A phenylalanine on a helix of recombination endonuclease VII, from Pseudomonadota, was the landmark of this binding site, surrounded in the starting model by side chains of a 75-residue helical minibinder. Every structure and outcome here came from computational prediction, and none was measured in an experiment.

Target sequence: MKSQKYSKIPTQEDLQNFSGMHCARLYRGAVESRWKCPSSGRTAQQLVRWTEIKGPSFRARFGDEHGMGFSVSLTRHHCHGHGRFLETLICGDCNSADGAAKRKLKLPKDWSFSAEEIRQFVSVKPYSGATYIDYETAMSIYRLNS

Starting binder sequence: MEELKQFILEAFESFEEMIKENDPDISPDEYRERLREFVDFQAGIYRQLEKSGKISAEELAGVKKFLKEIFDKNA

Modelled complex:
Amino acid sequence: MKSQKYSKIPTQEDLQNFSGMHCARLYRGAVESRWKCPSSGRTAQQLVRWTEIKGPSFRARFGDEHGMGFSVSLTRHHCHGHGRFLETLICGDCNSADGAAKRKLKLPKDWSFSAEEIRQFVSVKPYSGATYIDYETAMSIYRLNS
Amino acid sequence: MEELKQFILEAFESFEEMIKENDPDISPDEYRERLREFVDFQAGIYRQLEKSGKISAEELAGVKKFLKEIFDKNA
């Protein structure tokens, strides 16, 4: 699934134009708190996309224009109950990079890098979300902290 | 009308998955507030579709009734 390169910046009136009220609340809260992803450093404004938010059946029935809206990919990142780090909010690209690193390096399924650890081996372009993973650094971090 | 109910049910399933993933220990009072927000958000979508001529006023009324049923059953 591809989002459009151009992101509209939501106004206060755009609450109804989000993929759901939860997404709208997360965006608003992140903007108000001046949140930045602790791993990628991206702001909520750099993460928001104007994209397809309704499935193909809805869009076929009502037209594509009624199926577009704002989406922001934010994830509660957790350590699977092992207590190594406190749950925190990170961007979706960094959460996916944690999973990708675990799979590539064949780490235990219940391992998760902390947000500070992810910051050391993941780079994400602010608007495109294009992601680079330094797998050697990730393995070194795993060996030091496992 | 059955088609619209199906779209709403799909949205409700997504809402419940979001609660499970992001707030699994949600209190009943907080859940009720989130559910009210969900229902109002969906009603807004269908109100805009009616204003655009994509659904009839009768269909909008049916949507509002169905959303009330979801709220009453799950609040």

That phenylalanine, target F62, formed one patch with S57, F58, R61 and H66. A second target patch included M21, H22 and R25. Each round made changes to the binder and compared the result with the reference, the best design so far.

Round 1 combined F7Q, F41V and E59M. In the first helix, F7 had rested against target S57, F58, R61 and F62. In the second, F41 had covered target Q16, G20 and M21, while E59 in the third had grazed target R61. Once these changes were introduced, the predicted interaction weakened sharply. The variant could not be placed reliably. A polar glutamine may have been a poor partner for the target's aromatic rings, though any of the changes could have contributed.

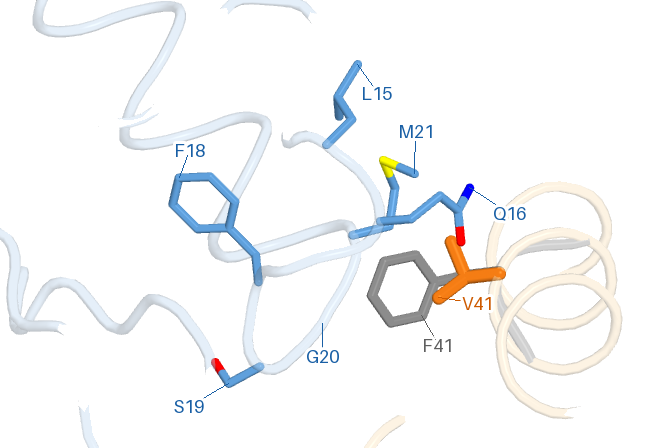
F41V overlaid on the reference pose near target Q16, G20 and M21, with the old side chain gray, the new one orange and the target's residues blue. Dashes in these pictures mark polar contacts in a single prediction; the text goes by what most predictions agree on, which may be fewer bonds.

Round 2 paired F41Y, beside target M21, with L49Q, which replaced a second-helix leucine lying against target F62 and H66. The pair was evaluated for its effect on binding, and the predicted call was unfavorable. Its docking was uncertain. Both changes put polar groups into largely nonpolar contacts, where shedding water may have cost more than it returned.

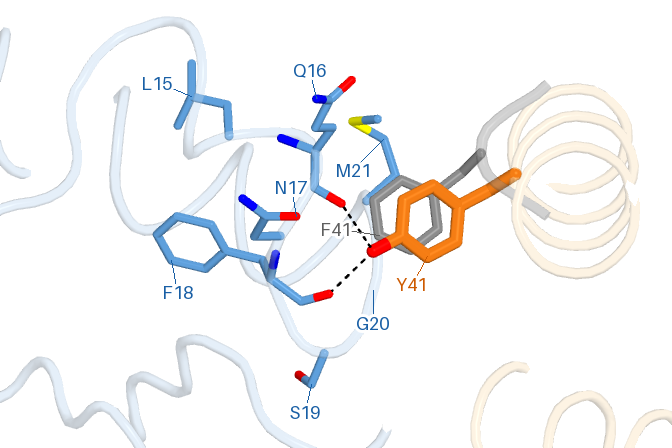
F41Y near target Q16, G20 and M21.

Round 3 made D40N, Y46W and L49R along the second helix. D40 had brushed target Q16, Y46 had brushed target F58, and L49 had met target F62 and H66. These changes within the binding region were predicted to disfavor binding strongly. No dependable arrangement emerged. Burying arginine's charge against aromatic rings, or fitting in the larger tryptophan, may have been the difficulty.

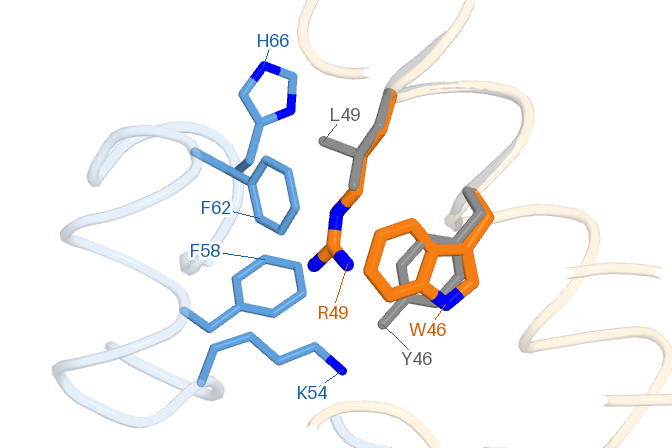
L49R and Y46W overlaid on the reference pose near target K54, F58, F62 and H66.

Round 4 tried M18I and L49M. M18, in the first helix, had leaned on target H22, and L49 on target F62 and H66. With both introduced, the modelled interaction became much weaker, and the binder's position was unresolved. Both side chains stayed hydrophobic, so shape probably mattered: isoleucine branches close to the backbone, and methionine is more flexible than leucine.

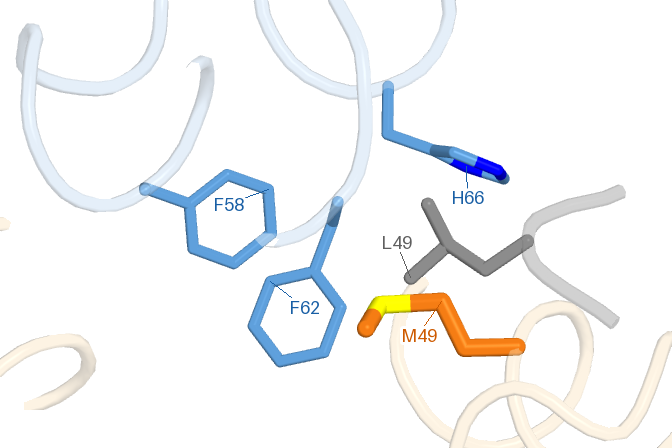
L49M near target F58, F62 and H66.

Round 5 brought F41K, I45T and E59H. F41 had covered target Q16, G20 and M21, I45 had skimmed target K54 and F58, and E59 had skimmed target R61. The predicted call on this set was strongly unfavorable. There was no trustworthy complex to inspect, but lysine and threonine plausibly stripped too much hydrophobic surface from the second helix.

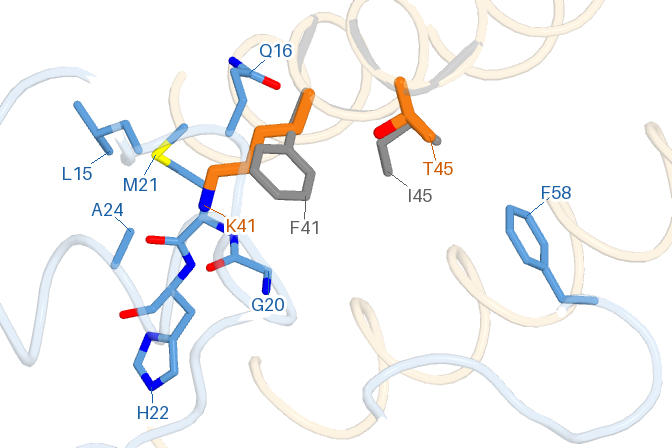
F41K and I45T overlaid on the reference pose near target G20, M21 and F58.

Round 6 joined F7W, at the ring touching target S57, F58, R61 and F62, with F41V, at the ring beside target Q16, G20 and M21. Together they were predicted to favor binding strongly, and this design became the reference. W7 kept those neighbors and added a hydrogen bond to target S57, while V41 touched only target M21. Binder N22, R34 and E37 gained hydrogen bonds with target T75, H22 and A24 respectively, although binder E3 and L4 lost some packing. The smaller valine may have let the helices settle closer to the second patch. F41V had also appeared in round 1, so it did not guarantee a gain.

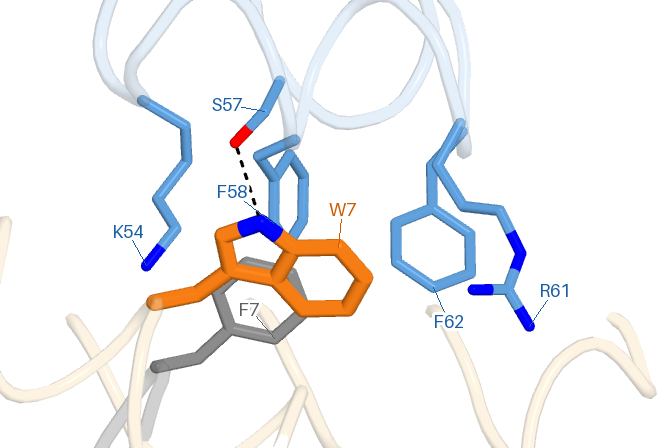
F7W near target S57, F58, R61 and F62.

Round 7 applied V41M, Q48S and K54L. V41 had touched target M21, Q48 had just reached target H66, and the binder's loop residue K54 had lain against target F62. Once they were introduced, the predicted interaction weakened greatly. The model settled on no convincing placement. Methionine may have restored unwelcome bulk at position 41, though the other changes were not cleared.

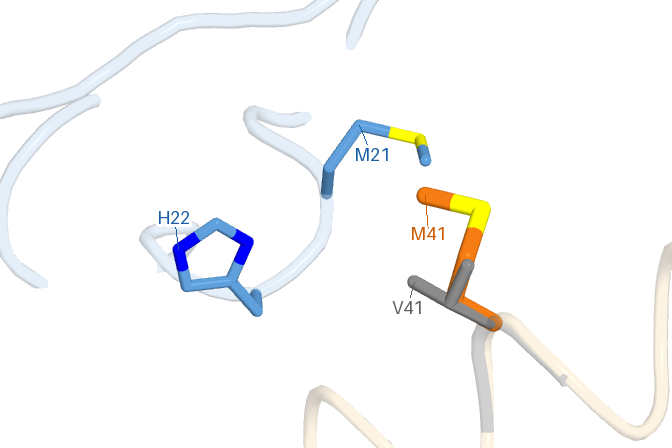
V41M overlaid on the reference pose near target M21 and H22.

Round 8 tested N22D, L49V and S52D. N22 had hydrogen-bonded to target T75 and N95, L49 had nestled among target F58, F62 and H66, and S52 had grazed target E65 and H66. The computed verdict on binding was strongly unfavorable. D22 lost both hydrogen bonds, and the shorter V49 no longer reached target F58. D52 bonded to target H66 but sat near the like charge of target E65. These costs apparently outweighed a new salt bridge from binder K54 to that glutamate.

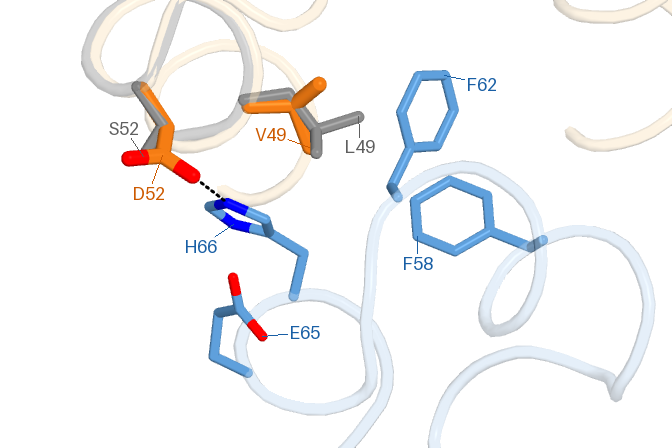
L49V and S52D near target F58, F62, E65 and H66.

Round 9 coupled M18R, beside target H22, with E30Q, at a second-helix position lacking any steady partner. This pair was predicted to disfavor binding heavily. R18 stayed against target H22 and hydrogen-bonded to it, Q30 still had no partner, and binder E3 lost its salt bridge to target R61. Both changes made the binder more positive near an arginine-rich surface, which may have outweighed the new bond.

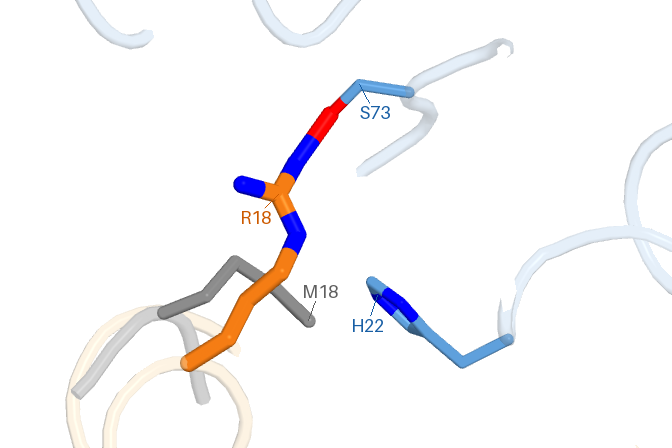
M18R near target H22 and S73.

Round 10 made W7L and Q48L. W7 had bonded to target S57 and lain against F58, R61 and F62, whereas Q48 had only brushed target H66. After these changes, the predicted interaction was far weaker, with no reliable docking. Leucine is hydrophobic, but probably could not replace the broad, flat face of a ring.

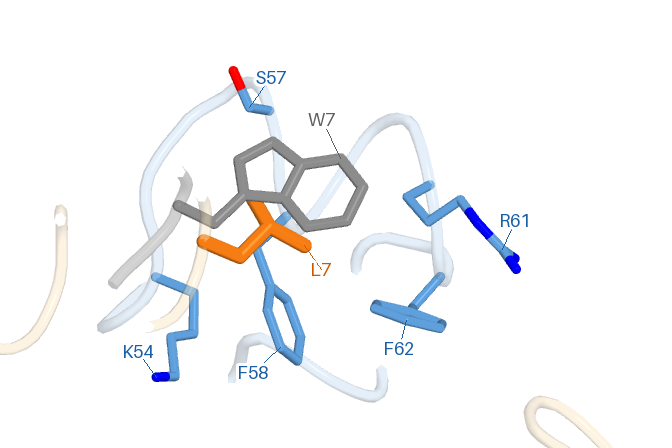
W7L near target S57, F58, R61 and F62.

Round 11 combined I8M, Y46E and Q48R. I8 and Q48 had made glancing contact with target K54 and H66 respectively, while Y46 had hydrogen-bonded to target K54 and rested on F58. The predicted call was strongly unfavorable, and the binding geometry was left uncertain. Glutamate could in principle pair with the lysine, but probably could not replace tyrosine's ring against the phenylalanine.

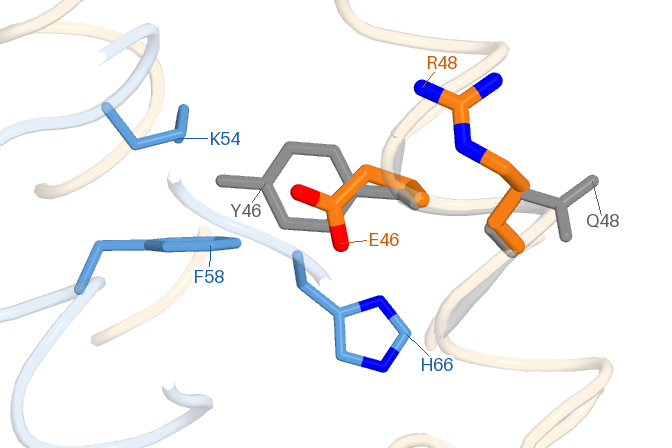
Y46E and Q48R overlaid on the reference pose near target K54, F58 and H66.

Round 12 used W7L with I45R. W7 had occupied the patch around target F58 and F62, and I45 had pressed against target I53 and K54. These changes were predicted to disfavor binding by a wide margin. No credible pose resulted. Besides the loss of the ring, arginine would have brought positive charge beside a target lysine.

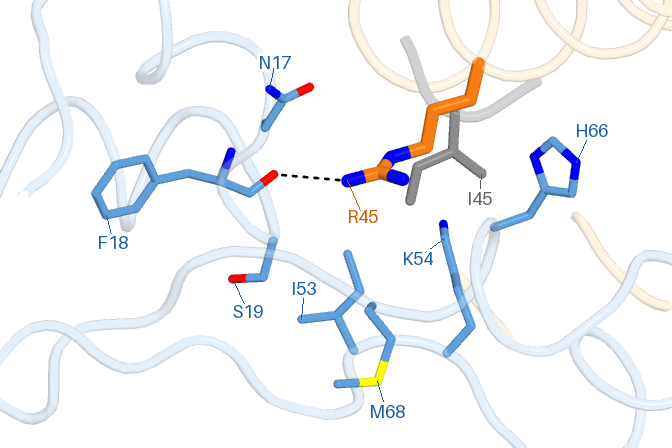
I45R near target I53, K54 and H66.

Round 13 introduced E33W, Q42S and L49I in the second helix. E33 had formed a salt bridge with target R25, Q42 had hydrogen-bonded to target K54, and L49 had touched target F58, F62 and H66. The modelled interaction weakened markedly, and the binder could not be positioned with confidence. Removing a charge pair, shortening a hydrogen-bonding side chain and reshaping the leucine were all plausible causes.

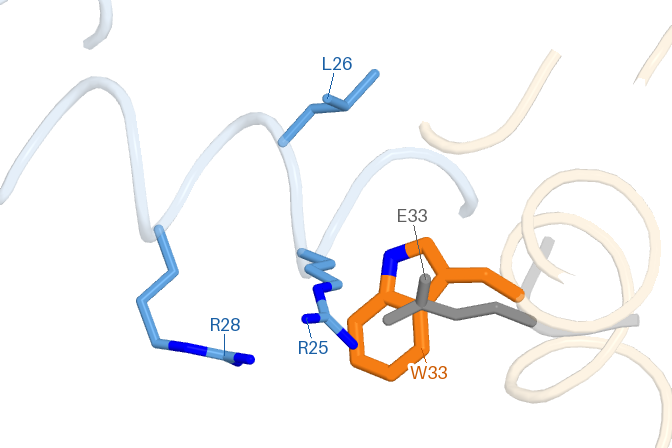
E33W overlaid on the reference pose near target R25, L26 and R28.

Round 14 tried E10D and E30Q. E10, in the first helix, had skimmed target S57, and E30 had no lasting contact. The predicted call on this pair was strongly unfavorable. D10 lost touch with the target and Q30 grazed target R76, while binder R34 and E37 lost contacts with target H22 and A24. The changed residues' own contacts hardly explained so large a drop. E30Q, shared with round 9, may have removed a useful long-range attraction.

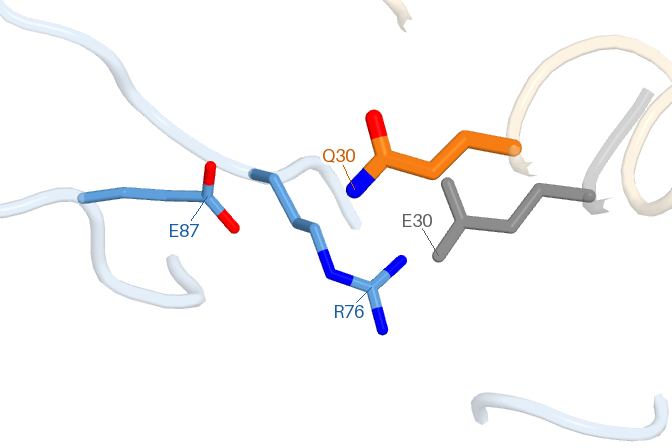
E30Q near target R76 and E87.

Round 15 paired M18S with V41E, replacing side chains that had touched target H22 and M21 respectively. The pair was predicted to disfavor binding. S18 made no steady contact, whereas E41 kept target M21 and hydrogen-bonded to H22. Binder E30 gained a salt bridge with target R25, but binder N22 and E37 lost hydrogen bonds. The new polar contacts apparently did not repay these losses and the reduced hydrophobic cover.

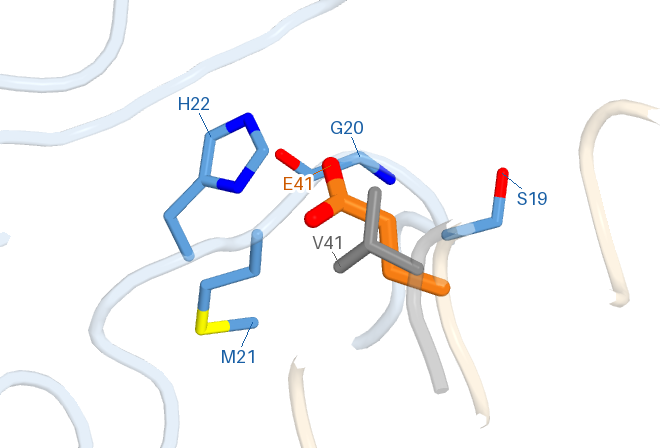
V41E near target G20, M21 and H22.

Round 16 made W7F, N22S and R34D. W7 had bonded to target S57 within the aromatic patch, N22 to target T75 and N95, and R34 to the backbone of target H22. Once these were introduced, the predicted interaction strengthened, and all three were carried into the new reference. F7 kept the packing without the hydrogen bond, and binder E3 and L4 regained theirs. S22 made a backbone-to-backbone hydrogen bond with target R76. D34 and binder D23 formed salt bridges with target R25, although binder E33 lost its own. Reversing a charge beside that arginine was a likely benefit, but was not tested alone.

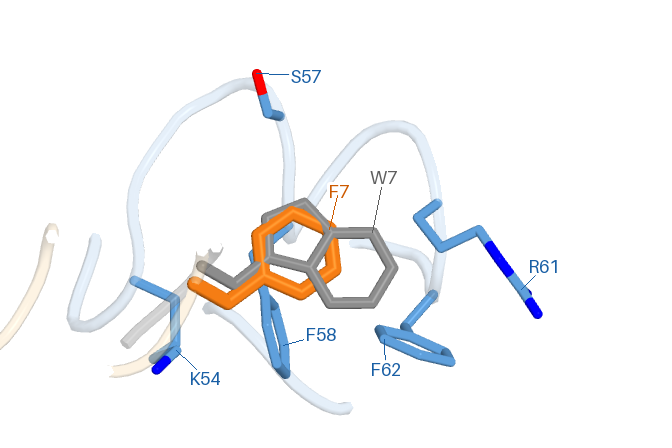
W7F near target S57, F58, R61 and F62.

Round 17 tested F7M, I26W and V41T. F7 had lain against target S57, F58, R61 and F62, the loop residue I26 against target R25, and V41 against target M21 and H22. The computed call on binding was strongly unfavorable. M7 kept the same neighbors, but W26 only grazed target R25 and T41 shifted to target S19. Binder E33 and D34 also lost packing against target R25. The second patch seemed to loosen, and methionine may have been a poor substitute for a ring.

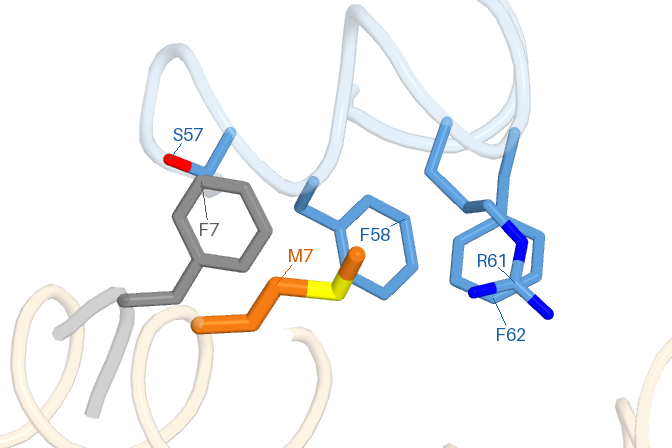
F7M near target S57, F58, R61 and F62.

Round 18 combined F7W, in the patch around target F58 and F62, with M18L, beside target H22. These changes had a neutral influence on predicted binding, so the reference stayed. W7 regained the hydrogen bond to target S57 as binder E3 and L4 lost packing, perhaps an even trade. L18 preserved the contact with target H22. The tie hinted that valine, more than tryptophan, had driven round 6, without proving it.

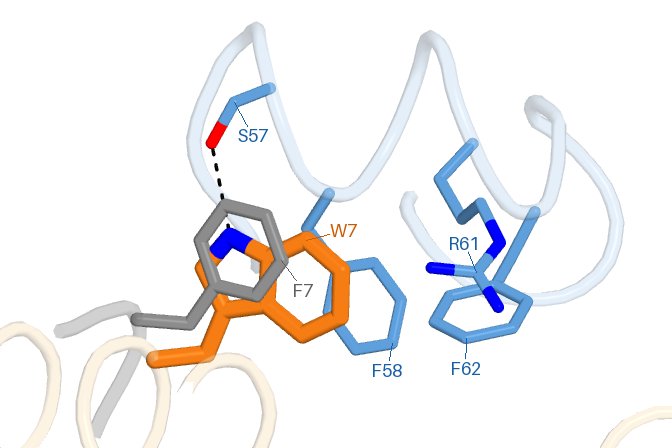
F7W near target S57, F58, R61 and F62.

Round 19 brought E3D, A11L and E30A. E3 and E30 had formed salt bridges with target R61 and R25 respectively, and A11 had just touched target K54. With these introduced, the predicted interaction weakened steeply, and no secure placement was found. Shortening one acid and removing another probably undermined both charge pairs, while leucine may have crowded the target lysine.

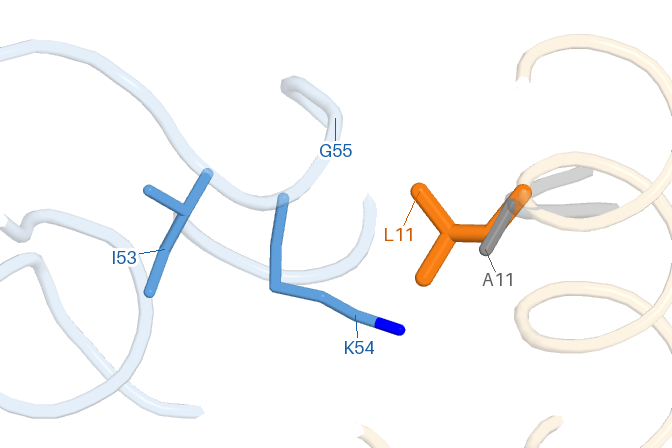
A11L overlaid on the reference pose near target I53, K54 and G55.

The best design overall was the one from round 16. It differed from the start by N22S, R34D and F41V, and had a confidently modelled interface and far better predicted binding.

Final binder sequence: MEELKQFILEAFESFEEMIKESDPDISPDEYREDLREFVDVQAGIYRQLEKSGKISAEELAGVKKFLKEIFDKNA

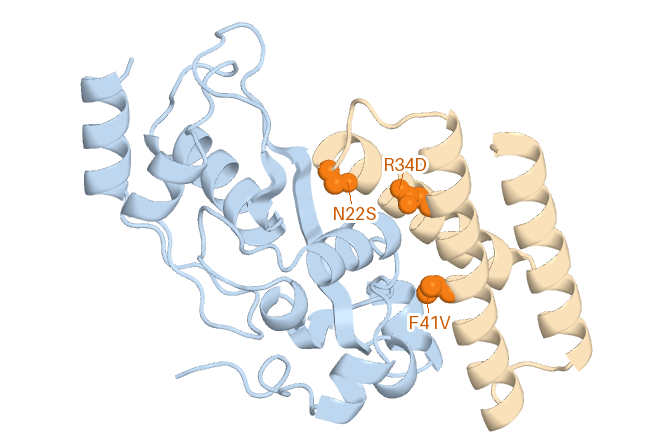
The final complex, with the target pale blue, the binder pale orange and side chains that differ from the start shown as orange spheres.

Because changes always came in groups, the preferences at single positions remained inferences. Around target F58 and F62, the predictions favored phenylalanine or tryptophan at binder position 7 and leucine at 49, supported by L4, I45 and Y46. Binder Q42 and Y46 supplied hydrogen bonds to target K54, and binder E3 paired with target R61. Against target M21 and H22, they favored a small nonpolar valine at 41 and methionine or leucine at 18. Around target R25, R28 and R76, they favored acidic side chains, namely binder D23, E30, E33, D34 and E37, with S22 offering a backbone hydrogen bond. The predictions argued against losing the ring at 7, replacing L49 even with a similar residue, putting bulk or polarity at 41, removing the acid at 30, and adding positive charge near the target's arginines and lysine.